Tuning a minibinder against an HPt domain

The target is a histidine-containing phosphotransfer (HPt) domain protein from Lachnospiraceae, and its sequence here may represent a single domain. The binding site is a mostly helical surface that mixes hydrophobic, polar and charged side chains.

Target sequence: MSELLDKCKAYGADVTGAMERFMDDEELYEMCLEQFADDPGFAGLEKAVGEKQYKEAFEHAHALKGVAGNLGLTPLFEAVCELVEPLRAEDYSNIDAEYARIEEERERLNKLIGR

Starting minibinder, 72 residues: MTRRERMRLRFILVALRLARNIRAADSSGNRDARDDYARDGYENLFDLLISVMYRNGFLDDEEREFFRRLLR

Modelled complex:
Amino acid sequence: MSELLDKCKAYGADVTGAMERFMDDEELYEMCLEQFADDPGFAGLEKAVGEKQYKEAFEHAHALKGVAGNLGLTPLFEAVCELVEPLRAEDYSNIDAEYARIEEERERLNKLIGR
Amino acid sequence: MTRRERMRLRFILVALRLARNIRAADSSGNRDARDDYARDGYENLFDLLISVMYRNGFLDDEEREFFRRLLR
């Protein structure tokens, strides 16, 4: 197990579940993790929330949720879920706070991969 | 075997696992976007994996498009 995967476990990632989906291929997982940290959906979500384009924000957040979940990134996944469900329900009363949680978890992900 | 050939084989093994997971999700009828293991989640992961392989030069344009069509 690589140093990065040890850090993922310490972060709270479900590495066991992710490795099942990746056939225990640690290198492919790490490559996907590094590229996911640069996923344009993060910038798209930030822009959509800032412009109050909440239908567009939902599309970005929903796609990020699926990848975060399958990569086993539980803290980020949970933060994304906390935004996705209000967006789905068209409850925009607390979107900025919910988005801020995702930004925090993205910053933790960036530190995890050495950015 | 070259590093490129090894990476392509490893990608194919993971892709087959994801395709199996997508078929299992389709058989269950689970379309709930809240479920990590719903079809949409596996498709998004597969698209990320294809992008990783393409960006690193392990798939050409035709292969990238071929695998992207497999998501349908």
């Amino acid at each position: 197990m690589s140093e990065l995967l040890d850090k993922c476990k310490a972060y709270g990632a479900d590495v066991t579940g992710a490795m099942e989906r990746f056939m225990d291929d640690e290198e492919l997982y790490e490559m996907c993790l590094e590229q996911f940290a640069d996923d344009p959906g993060f910038a798209g979500l930030e822009k959509a929330v800032g412009e109050k384009q909440y239908k567009e924000a939902f599309e970005h957040a929903h796609a990020l949720k699926g990848v975060a979940g399958n990569l086993g990134l539980t803290p980020l996944f949970e933060a994304v879920c906390e935004l996705v469900e209000p967006l789905r329900a068209e409850d925009y009363s607390n979107i900025d706070a919910e988005y801020a949680r995702i930004e925090e978890e993205r910053e933790r992900l960036n530190k995890l991969i050495g950015r | 075997m070259t590093r490129r050939e090894r990476m392509r084989l490893r990608f194919i093994l993971v892709a087959l696992r994801l395709a199996r997971n997508i078929r299992a999700a389709d058989s269950s009828g689970n379309r709930d976007a809240r479920d990590d293991y719903a079809r949409d989640g596996y498709e998004n992961l597969f698209d990320l994996l294809i992008s990783v392989m393409y960006r690193n030069g392990f798939l050409d344009d035709e292969e990238r498009e071929f695998f992207r069509r497999l998501l349908r």

The binder presents two helices to the site. On helix 1, Arg3 and Arg10 form salt bridges with the target's acidic Asp25/Glu27 patch, while Val14 rests against target Phe22, Met23 and Leu28. On helix 2, the Gly41 backbone hydrogen bonds to target Asn70, and Leu45, Leu48, Leu49 and Val52 supply a hydrophobic face.

All structures and effects here are computed, not measured, with each outcome reflecting how a predicted interface is rated. Every mutant is built on the current lead, initially the starting design, and compared with it.

Problem: What does Y37D + L48F, on helix 2, do to the starting design?

Solution: The mutant ranks higher and becomes the current lead. Binder Tyr37 has no stable partner, whereas Asp37 forms a salt bridge with target Lys65. Phe48 keeps the leucine's contacts with target Cys32, Gln35 and Phe36 and also reaches Val67. Binder Phe11 settles against target Leu28, Met31 and Cys32 too. Both charge pairing and fuller packing plausibly help, but their contributions cannot be separated.

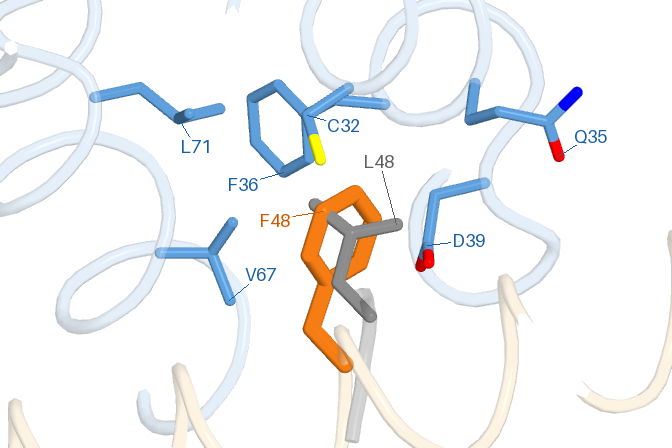
L48F beside target Cys32, Gln35, Phe36 and Val67, with the old side chain gray, the new one orange and target residues blue. Here and below, any dashes link polar atoms that lie close in one sampled model; a bond that most other predictions lack is treated as absent in the text.

Problem: How does R10M + F48Y fare?

Solution: It is predicted to be neutral, so the lead stays. Binder Met10 touches target Asp25 but gives up the salt bridges to Asp25 and Glu27, which binder Arg6 takes over. Tyr48 preserves the ring's packing and adds hydrogen bonds to the backbone of target Cys32 and Phe36. Either aromatic seems acceptable here.

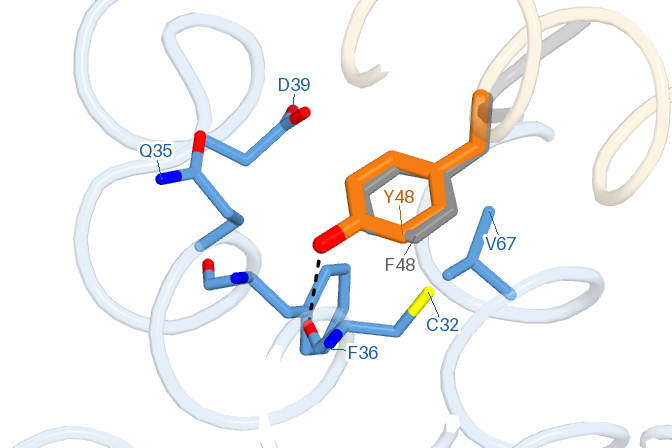
F48Y with target Cys32, Gln35, Phe36 and Val67.

Problem: What happens with L45F, on helix 2?

Solution: The mutant ranks about the same and is not kept. Binder Phe45 retains contact with target Asn70 and adds Phe22, but binder Phe11 loses target Leu28 and Met31, and Arg10 loses its bridge to target Glu27. Gains and losses may cancel.

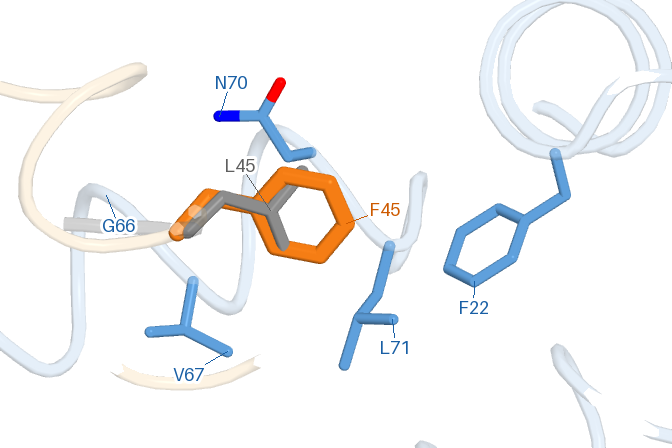
L45F with target Phe22, Asn70 and Leu71.

Problem: What is the effect of L45I + F48N + R55P?

Solution: It is predicted to be strongly deleterious and is discarded. In the lead, binder Leu45 meets target Asn70, Phe48 lies in a largely hydrophobic patch, and Arg55 only grazes the target. The mutant cannot be placed reliably, so its contacts are unknown. A small polar asparagine probably fills that patch poorly, and proline may disrupt helix 2.

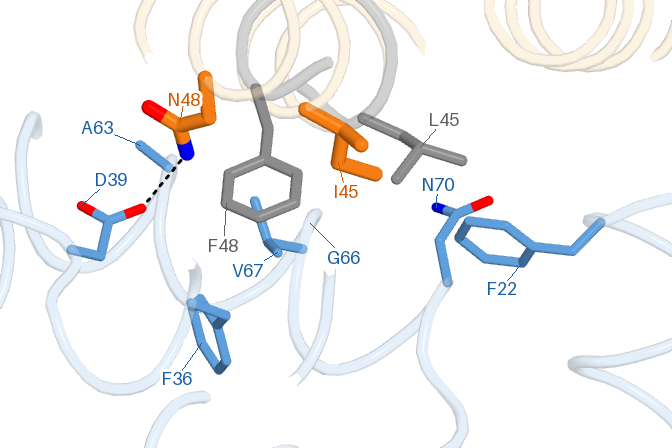
F48N + L45I with target Phe22, Phe36, Val67 and Asn70.

Problem: Where does L49F + N56Q rank?

Solution: It ranks lower, and the lead stands. Binder Phe49 adds target Cys32 to its existing Phe22 contact, but binder Val14 loses its hold on that same Phe22. Gln56 stays against target Met31 without the asparagine's hydrogen bond to Gln35. Crowding by the ring or a poorer fit of the longer amide could be responsible.

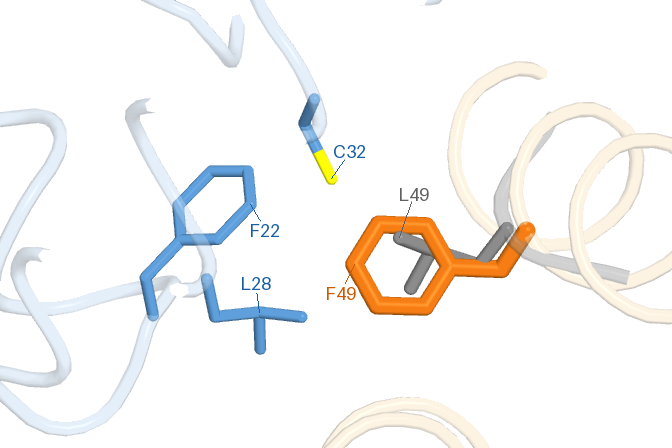
L49F with target Phe22, Leu28 and Cys32.

Problem: How does R17K + F48M compare with the lead?

Solution: This is a much poorer predicted binder and is dropped. Binder Lys17, like the arginine, touches target Met23 and hydrogen bonds to the Glu20 backbone. Met48 loses target Gln35, however, and binder Phe11 parts from target Leu28, Met31 and Cys32. Replacing a rigid ring with a flexible chain is the likelier cause, though neither mutation is tested alone.

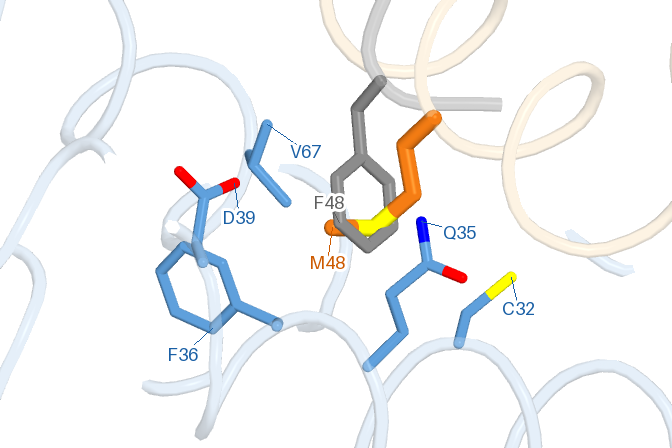
F48M with target Cys32, Gln35, Phe36 and Val67.

Problem: What does N21R, on helix 1, do?

Solution: It is predicted to be beneficial and joins the current lead. Binder Asn21 makes no lasting contact, while the longer, positive arginine forms a salt bridge with target Glu20. Binder Arg17 now pairs with that glutamate as well. This mutation stands alone, so the gain belongs to it, probably through charge complementarity.

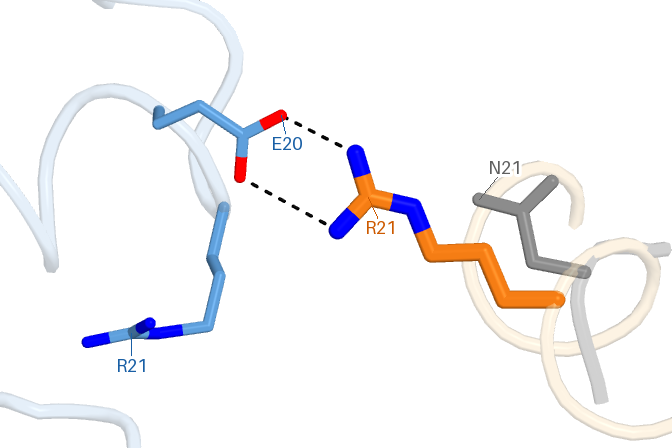
Binder mutation N21R with the target's Glu20 and Arg21.

Problem: What follows from G41K, on helix 2?

Solution: The mutant ranks far lower and is set aside. The backbone hydrogen bond to target Asn70 survives, but the lysine brings a positive charge close to the target's Arg21. Binder Asp37 loses its bridge to target Lys65, and binder Asp40 leaves target His62. Repulsion and added bulk may unsettle a close approach that glycine permits.

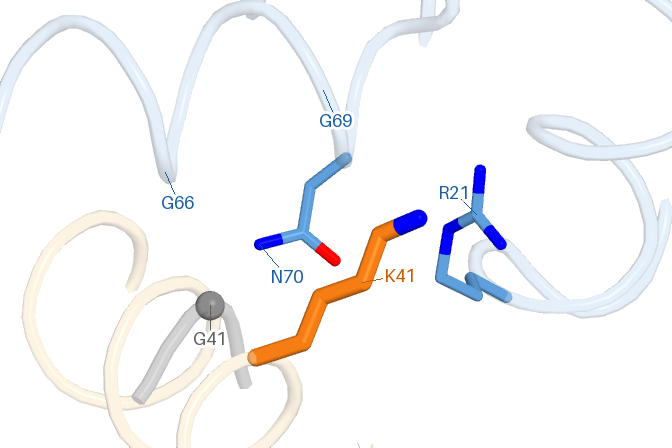
G41K with target Arg21, Gly66, Gly69 and Asn70.

Problem: How does the design respond to F46Y?

Solution: The ranking is essentially unchanged, as is the lead. Neither ring at binder position 46 engages the target consistently, so the extra hydroxyl apparently has little to gain or disturb at the interface.

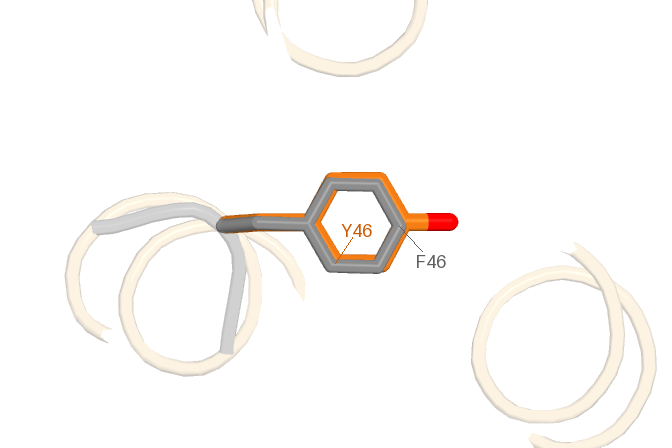
F46Y, with no target residue near enough to draw.

Problem: What comes of R10K + F11H, on helix 1?

Solution: The pair is predicted to be neutral and is not carried forward. Binder Lys10 touches target Asp25 but lacks the arginine's salt bridges. His11 keeps target Leu28 and Met31, trades Cys32 for Glu27 and hydrogen bonds to Asp25. A polar ring may suit this border between hydrophobic and acidic surface well enough to offset the losses.

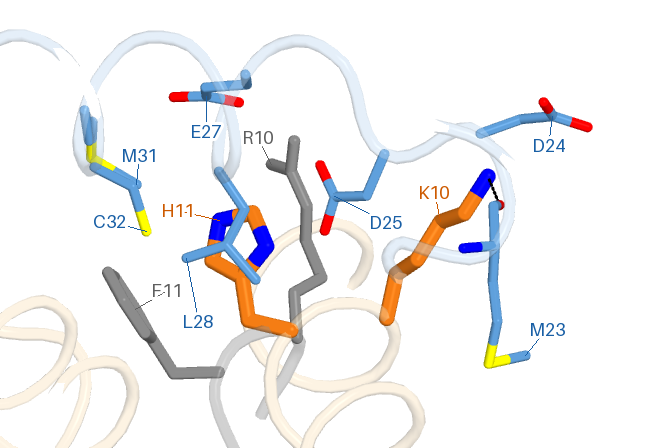
R10K + F11H with target Asp25, Glu27, Leu28 and Met31.

Problem: How does R10S + F11N + L45E rank?

Solution: It ranks far below the lead, which is retained. Binder Ser10 offers a hydrogen bond to target Asp25 in place of salt bridges, and Asn11 keeps only target Leu28. Glu45 hydrogen bonds to target Asn70 but loses Phe22, while binder Gly41 loses its own bond to Asn70. The new polar contacts seem a poor exchange for hydrophobic packing and charge pairing.

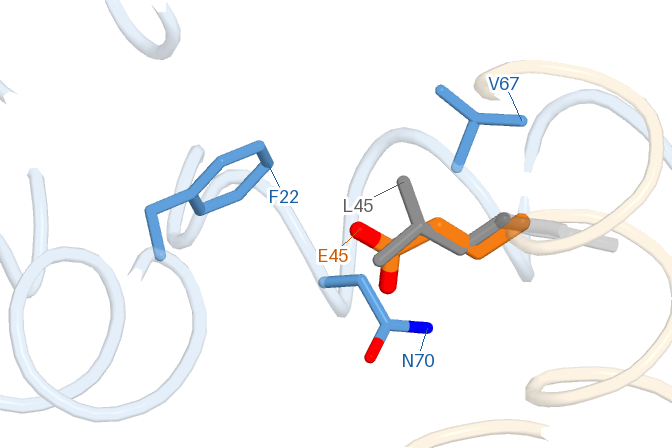
L45E with target Phe22, Val67 and Asn70.

Problem: What is the result of R17D + D36L + N44S?

Solution: The mutant is a better predicted binder and becomes the current lead. Binder Asp17 stays against target Met23 but loses the arginine's bonds to Glu20. Position 36 has no regular target contact before or after. Ser44 still sits against target Ala63 and Gly66, without the asparagine's hydrogen bond to the His62 backbone. Elsewhere, binder Tyr42 gains the target's Arg21, and Phe48 reaches target Asp39. A smaller residue at 44 might let helix 2 settle better, but the contacts do not clearly explain the gain.

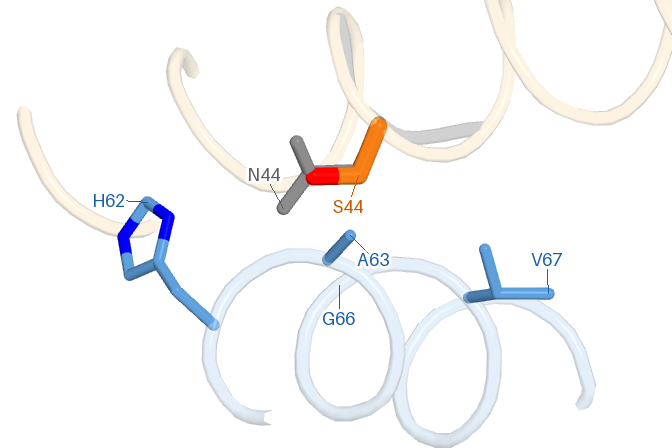
N44S with target His62, Ala63, Gly66 and Val67.

Problem: What does R4A + D26E + L45F bring?

Solution: The combination is predicted to be strongly deleterious and is left behind. Binder positions 4 and 26 have no persistent target partner in either form. Phe45 adds target Leu71 to Phe22 and Asn70, while the newly gained contacts of binder Tyr42 and Phe48 disappear. These modest shifts do not readily explain so large a drop.

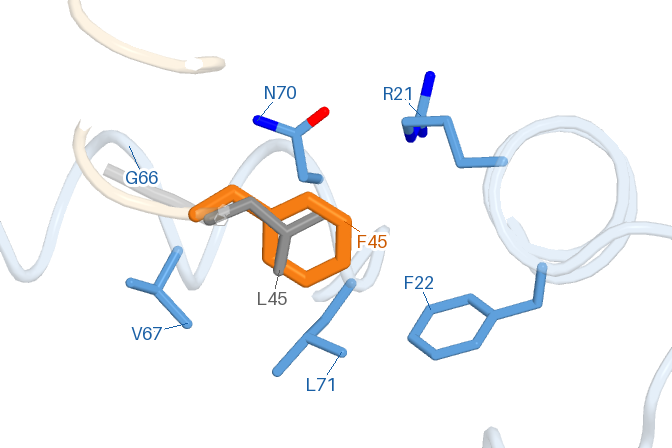
L45F with target Arg21, Phe22, Asn70 and Leu71.

Problem: How does L45F alone fare on this lead?

Solution: It ranks lower, so leucine stays. Both side chains meet target Phe22 and Asn70, but binder Phe11 again loses target Leu28 and Met31, and Arg10 loses its bridge to target Glu27. The same mutation is neutral on an earlier lead, so its cost appears to depend on the surrounding sequence. The drop is smaller than the preceding mutant's, suggesting that R4A, D26E or both contribute there.

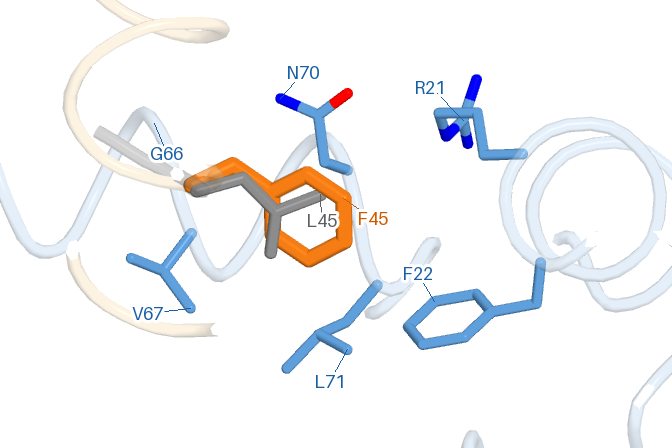
L45F with target Phe22, Gly66, Val67 and Asn70.

Problem: Where does G41E + F48L + V52K land?

Solution: It is a far poorer predicted binder and is not adopted. In the lead, binder Gly41 bonds to target Asn70, Phe48 spans the patch around target Phe36, and Val52 leans on target Gln35. No dependable arrangement emerges for the mutant. Adding charged side chains to this face while removing the ring plausibly spoils the fit, but no single mutation can be blamed.

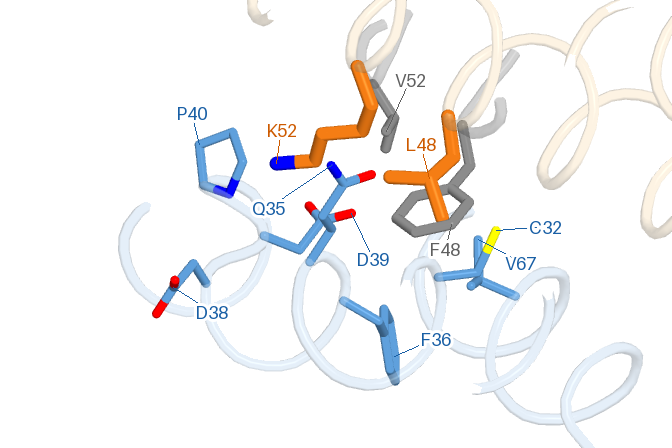
F48L + V52K with target Cys32, Gln35, Phe36 and Asp39.

Problem: What happens with M7L, on helix 1?

Solution: The mutation is predicted to be neutral, and methionine remains. Binder Met7 lies against target Glu27 and Met31, whereas Leu7 merely brushes Leu28 and Met31. Binder Asn56 also loses its hydrogen bond to target Gln35, so these contacts appear to matter little here.

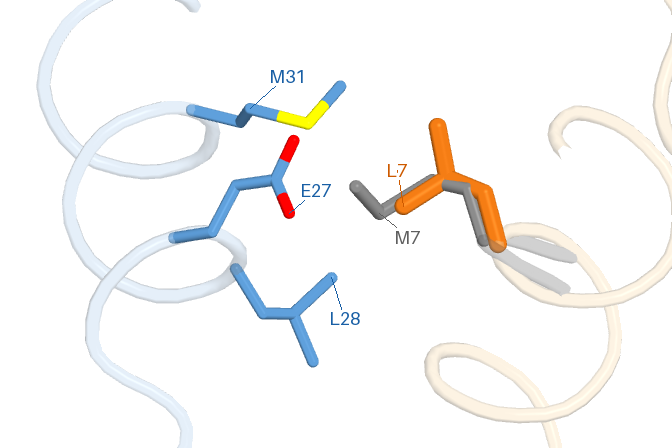
M7L with target Glu27, Leu28 and Met31.

Problem: What is the effect of L13A?

Solution: The mutant ranks level with the lead and does not replace it. Binder Ala13 touches target Met23 just as leucine does, suggesting that the larger side chain adds little.

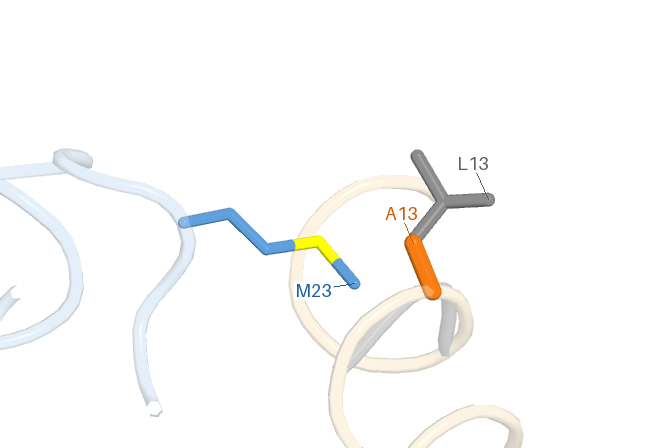
L13A with target Met23.

The best design overall carries R17D + N21R + D36L + Y37D + N44S + L48F. It ranks far higher than the start, and its interface is predicted with confidence.

Final sequence: MTRRERMRLRFILVALDLARRIRAADSSGNRDARDLDARDGYESLFDFLISVMYRNGFLDDEEREFFRRLLR

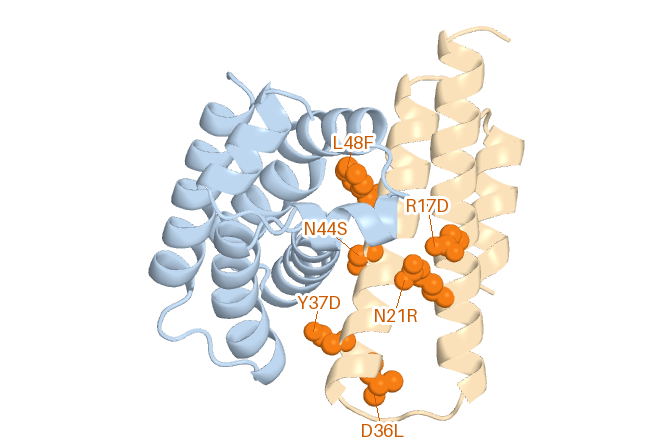
The whole final complex, with the target pale blue, the binder pale orange and side chains that differ from the start as orange spheres.

On helix 2, the predictions favor an aromatic ring at binder position 48, against target Cys32, Gln35, Phe36 and Val67. Phenylalanine and tyrosine both appear to serve, while every mutant that removes the ring ranks far lower, though always alongside other mutations. They also favor glycine at 41 beside target Asn70 and leucine at 45 against target Phe22. Aspartate at 37, facing target Lys65, and a small serine at 44 belong to beneficial combinations, without evidence for either alone.

On helix 1, the clearest preference is for arginine at binder position 21, paired with target Glu20. Binder Phe11 and Val14 cover the hydrophobic surface around target Leu28, and Arg3 and Arg10 complement the target's Asp25/Glu27 patch. Binder positions 7, 10, 11 and 13 accept some variation, as does 46 on helix 2.

The predictions argue against lysine at binder position 41 and give no reason to enlarge Leu45. With less certainty, since the evidence comes from combined mutations, they also discourage extra bulk at 49, proline within helix 2, and polar or charged replacements for the hydrophobic residues at 45, 48 and 52.